The starting design was an antibody Fv modelled against the bacillithiol system protein YtxJ from Sphingobacterium, where it sat on a mostly helical patch. All structures and binding outcomes here were predicted by computer rather than measured.

Target sequence: MNWVPLNNLDQLQQILDSQQVCAIFKHSTTCGISGMAKKNFERFANLSDKSYDVYYLDLLAFREISNQIASIWHIQHQSPQLLILQGDTCIFNASHGEIDFDDLVTYLK

Starting design: VH: EVQLVESGGGLVQPGGSLRLSCAASGFTLSKYTIHWVRQAPGKGLEWVASINGYKGTISYADSVKGRFTISADTSKNTAYLQMNSLRAEDTAVYYCAREWIYKRRRGPITVGILDYWGQGTLVTVSS VL: DIQMTQSPSSLSASVGDRVTITCRASQSIDDKLAWYQQKPGKAPKLLIYSANILFSGVPSRFSGSRSGTDFTLTISSLQPEDFATYYCQQYDELPFTFGQGTKVEIK

Residues were numbered sequentially along each chain, not by an antibody scheme. In CDR-H3, heavy W100 and Y102 lay against target L9, while heavy R104, R105 and R106 reached target D88. Light Y49 also met target L9, and CDR-L1 and CDR-L2 faced target F62 through I65. Each mutant was compared with the parent sequence, meaning the best design up to that point.

The first mutant was heavy Y102L+K103E with light S50G+N52V. Heavy Y102 had hydrogen-bonded to the target L9 backbone and touched target L9, L12, Q13, L16, Q68 and I72; heavy K103's backbone had bonded to target Q13. Light S50 had rested on target E64, and light N52 had grazed target A61. The predicted verdict was strongly beneficial, and this became the parent sequence. Heavy L102 kept target L9, Q13 and I72, and heavy E103 kept the backbone bond. Light G50 hardly reached target E64, but light Y91 now hydrogen-bonded to it. Light V52 met target F62, light D31 target R63, and heavy V111 target L9. Smaller or more hydrophobic side chains may have improved the seating, though no mutation was tested alone.

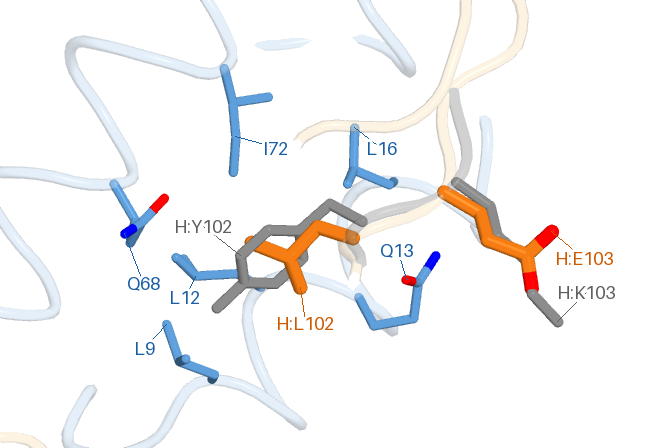
Heavy Y102L+K103E, old side chains gray and new ones orange, with target L9, Q13 and I72 in blue. Dashes in these pictures mark polar contacts in a single prediction; the discussion ignores those that don't recur across predictions.

Next came heavy N52D+I109N with light F55Q. Only heavy I109 had made steady contact, with target I72. Predicted binding came out at parity with the parent sequence, which was retained. Heavy N109 still touched target I72 and added a hydrogen bond to target S71, perhaps only repaying the cost of taking an amide out of water.

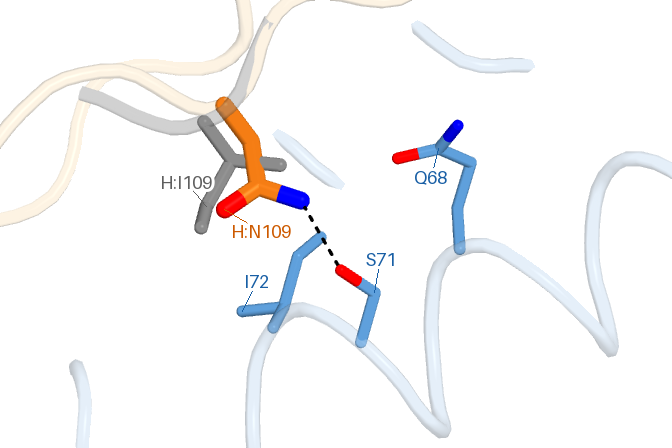
Heavy I109N beside target Q68, S71 and I72.

Heavy L102V+I109H was combined with light G50D+I53D. Both heavy residues had touched target I72, light G50 had skimmed target E64, and light I53 had covered target N8, F62 and I65. Predicted engagement faded sharply. No reliable pose emerged, but aspartates plausibly suited neither acidic target E64 nor its hydrophobic neighbours.

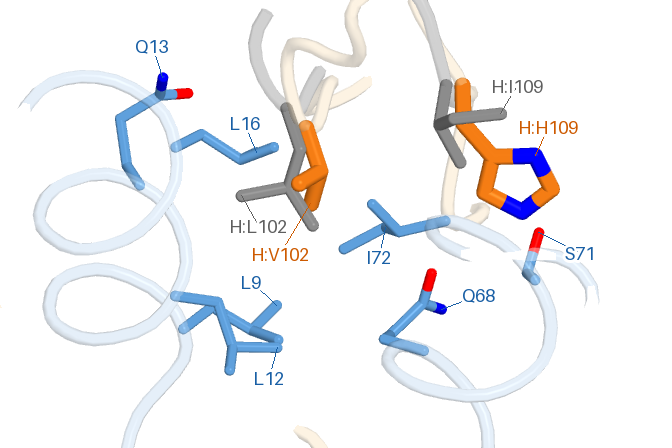
Heavy L102V+I109H overlaid on the parent pose, near target L9, Q13 and I72.

In heavy I109N+T110S+L114I, only the isoleucine being replaced had steadily touched the target, at I72. The computed verdict was beneficial, and all three mutations entered the parent sequence. Heavy N109 again bonded to target S71, and heavy V111 gained a backbone hydrogen bond to target Q68. Since heavy I109N had brought no gain in other company, the accompanying mutations may have helped by adjusting the loop's shape.

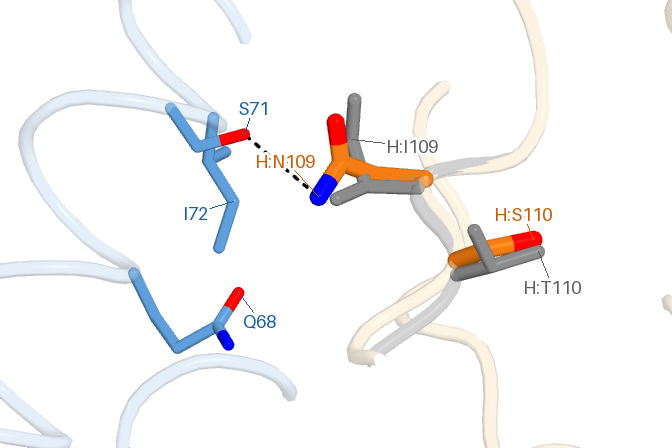
Heavy I109N+T110S with target Q68, S71 and I72.

Heavy R105K+N109F with light I53Q followed. Heavy R105's backbone had bonded to target D88, heavy N109 had bonded to target S71, and light I53 had touched target N8, F62, E64 and I65. Modelled binding showed a loss relative to the parent sequence. Heavy K105 kept its backbone bond, but heavy F109 lay on target S71 and I72 without a hydrogen bond. Light Q53 retained only target F62, light Y91 lost its bond to target E64, and heavy L102 traded target L9 for L16. Thinner packing and the missing bonds probably shared the blame.

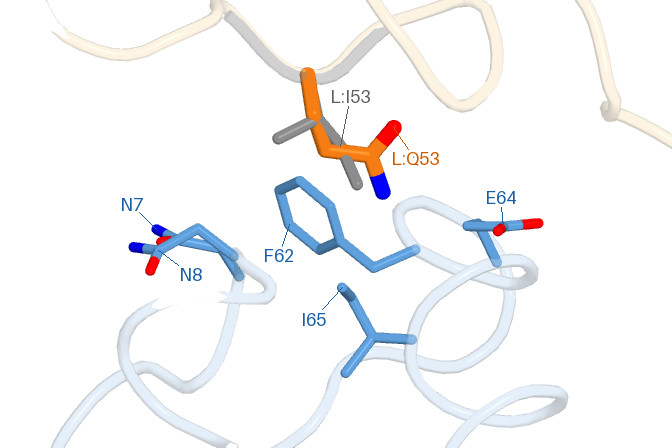
Light I53Q among target N8, F62, E64 and I65.

Another mutant joined heavy L102F+R105Y to light D30G+D31F. Heavy L102 had nestled among target L9, L12, Q13 and I72. Light D30 had formed a salt bridge with target R63 and a hydrogen bond with target N67, while light D31 had bonded to the target R63 backbone. Engagement was predicted to fall steeply. The model could not place the antibody confidently; stripping both carboxylates from beside the target arginine was one plausible cause.

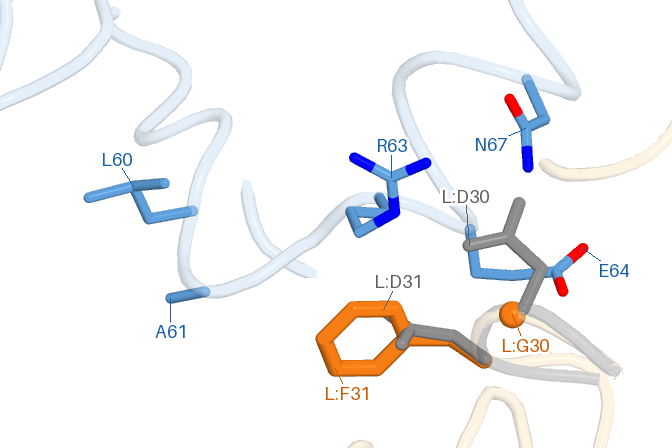
Light D30G+D31F overlaid on the parent pose, near target R63, E64 and N67.

Light D30Y+D31W+Y49W replaced the same aspartates, plus the tyrosine that had bonded to the target L9 backbone. The predicted verdict was strongly detrimental. Light Y30 and W31 both leaned on target R63, and light W49 on target L9, E64 and I65, but the salt bridge and hydrogen bonds at these positions were gone. Light V52 also lost target F62, and light I53 lost target N8. Aromatic bulk apparently made a poor substitute for matched polar groups.

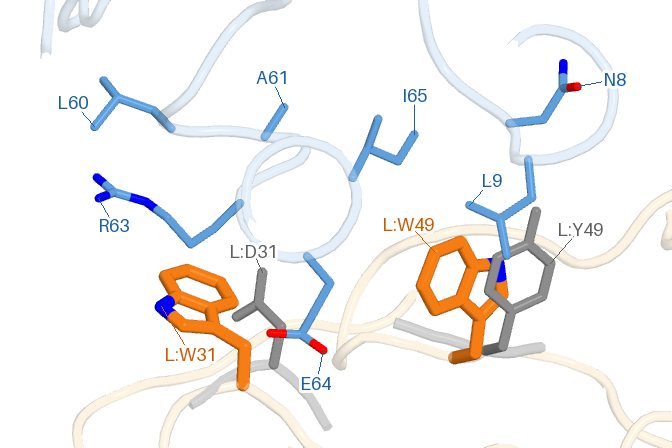
Light D31W+Y49W with target L9, R63, E64 and I65.

Heavy I101L was paired with light K32L+Y91R. Heavy I101 had brushed target Q13 and light K32 target E64 and N67, whereas light Y91 had hydrogen-bonded to target E64. Computed binding fell far below that of the parent sequence. With no dependable pose, the reason remained unclear, although offering an arginine to the target glutamate had not sufficed.

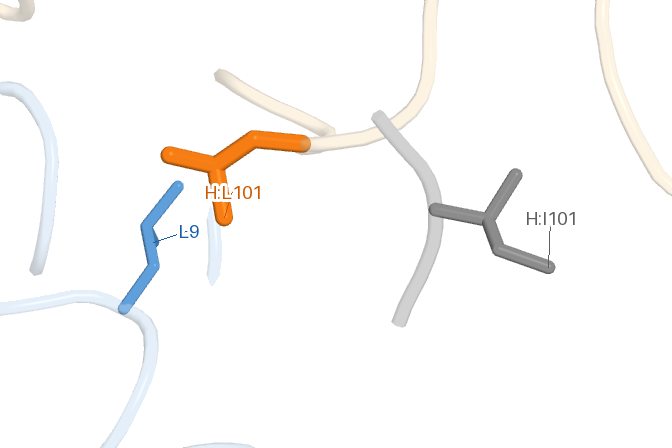
Heavy I101L overlaid on the parent pose, near target L9.

Heavy I101K+L102I with light I53V+S56V altered two peripheral residues, along with heavy L102 against target L9 and I72, and light I53 against target F62 and I65. Expected engagement weakened greatly. No trustworthy structure resulted, but the differently branched isoleucine and the shorter valine may have fitted those patches poorly.

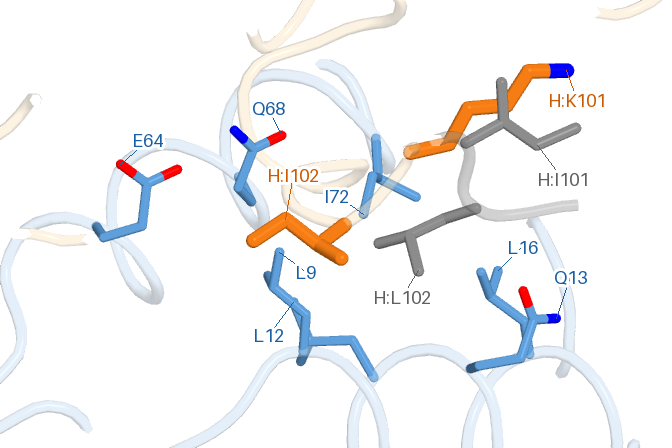
Heavy I101K+L102I overlaid on the parent pose, near target L9, L12, Q13 and I72.

Heavy E103M+R105N+V111T+I113T changed three residues whose backbones had bonded to target Q13, D88 and Q68, respectively. Heavy V111 had also rested on target L9, which heavy I113 had grazed. The modelled verdict was heavily detrimental. The pose was uncertain; backbone bonds can survive substitution, so polar threonines beside the target leucine were reasonable suspects.

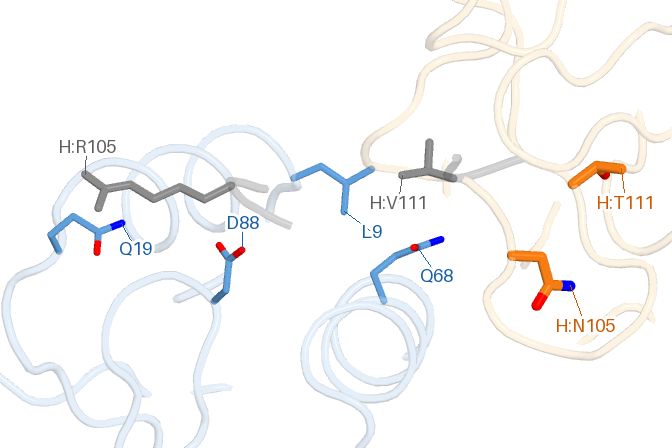
Heavy R105N+V111T overlaid on the parent pose, near target L9, Q19, Q68 and D88.

Heavy R105N was then tried with light D30N+D31E+Y91H, at positions that had contacted target D88, R63, N67 and E64. Predicted binding showed a large loss against the parent sequence. No convincing placement was found. Though modest-looking, the light mutations removed a charge, lengthened an acid and shortened a hydrogen-bond donor, any of which could have spoiled a polar pairing.

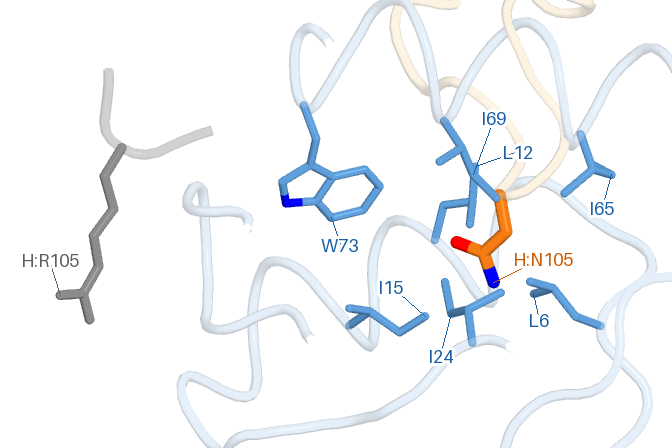
Heavy R105N overlaid on the parent pose, with target L12, I15, I69 and W73 drawn.

In heavy I101G+L102I with light D31G+Y49Q, the old heavy residues had touched target Q13, and the old light residues had bonded to the backbones of target R63 and L9. Modelled engagement dropped markedly. The new contacts could not be established, but the glycines may have loosened both loops while glutamine gave up the ring covering target L9.

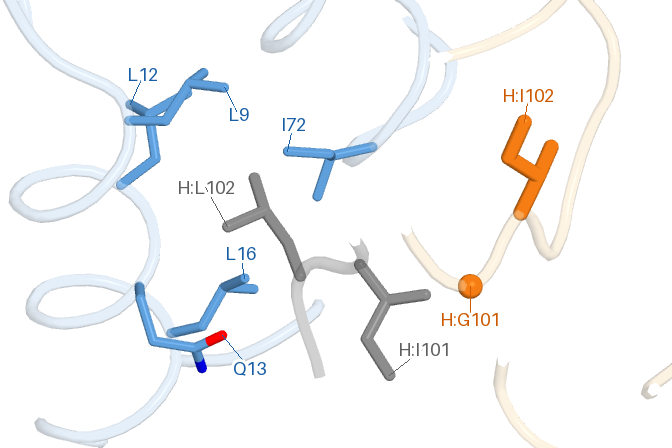
Heavy I101G+L102I overlaid on the parent pose, near target L9, Q13 and I72.

Heavy R106K+I113V with light I53V preserved each residue's chemical class. Heavy R106's backbone had bonded to target D88, heavy I113 had skimmed target L9 and E64, and light I53 had covered the patch around target F62. The computed verdict was severely detrimental. No firm pose explained so large a loss, though every mutant replacing light I53 had fared worse.

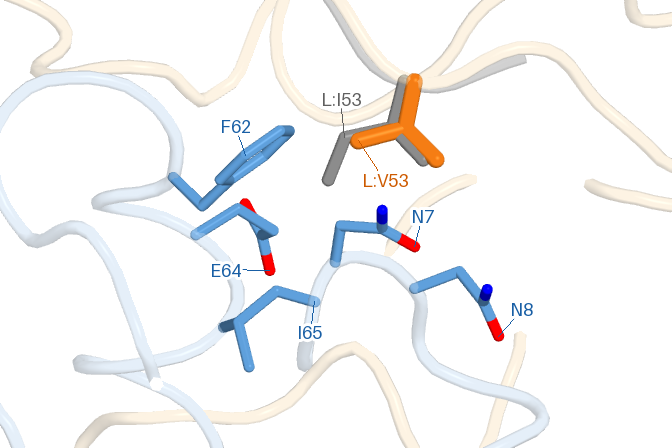
Light I53V overlaid on the parent pose, near target N8, F62 and I65.

Heavy W100F+V111Y with light Y49F changed three residues that had pressed against target L9. Expected binding ended far behind that of the parent sequence. The geometry was unresolved, but light F49 lacked the hydroxyl for the bond to the target backbone, and heavy Y111 may have crowded the site.

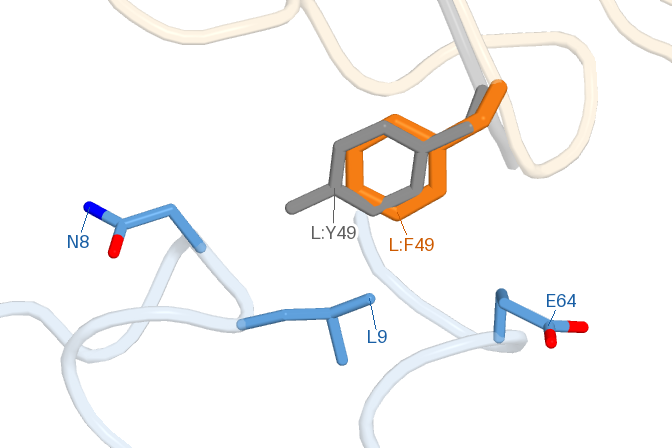
Light Y49F beside target N8, L9 and E64.

Heavy I101N+E103M came with light G50H. Heavy I101 had brushed target Q13, heavy E103's backbone had bonded to it, and light G50 had just reached target E64. Predicted engagement diminished greatly. Without a credible pose, crowding by the histidine could only be a guess.

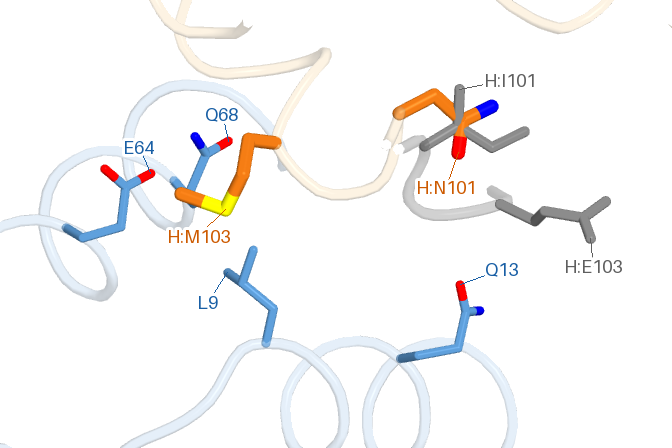
Heavy I101N+E103M overlaid on the parent pose, near target L9, Q13, E64 and Q68.

The best design therefore carried heavy Y102L+K103E+I109N+T110S+L114I and light S50G+N52V, from the first and fourth mutants. It was predicted to bind far better than the start, with moderate confidence in its interface.

Final design: VH: EVQLVESGGGLVQPGGSLRLSCAASGFTLSKYTIHWVRQAPGKGLEWVASINGYKGTISYADSVKGRFTISADTSKNTAYLQMNSLRAEDTAVYYCAREWILERRRGPNSVGIIDYWGQGTLVTVSS VL: DIQMTQSPSSLSASVGDRVTITCRASQSIDDKLAWYQQKPGKAPKLLIYGAVILFSGVPSRFSGSRSGTDFTLTISSLQPEDFATYYCQQYDELPFTFGQGTKVEIK

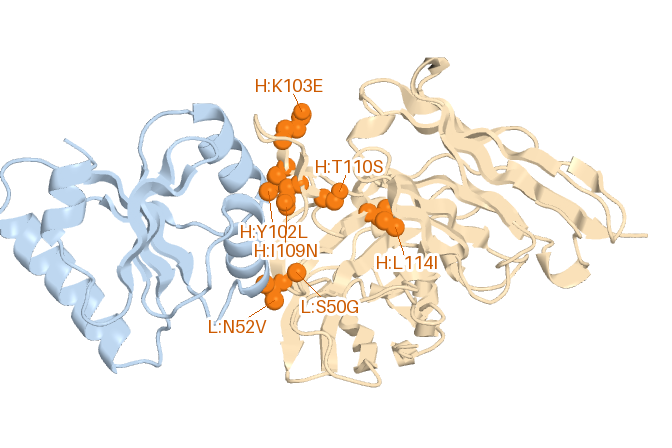
The final complex, target pale blue and binder pale orange, with side chains changed from the start as orange spheres.

Because mutations always came in groups, the preferences of single positions remained inferences. The predictions favored hydrophobic cover for target L9 from heavy W100, L102 and V111 and light Y49, with aliphatic light V52 and I53 against target F62. Around that core they favored well-matched polar groups: light D30 and D31 at target R63, light Y91 at target E64, heavy R104 at target I72 and H74, and heavy N109 at target S71. They also favored a small residue at light position 50 and a CDR-H3 backbone able to reach target Q13, Q68 and D88. They disfavored mutants that replaced the CDR-L1 aspartates or the hydrogen-bonding light-chain tyrosines, made light I53 shorter or polar, or put bulkier or beta-branched residues in place of heavy L102.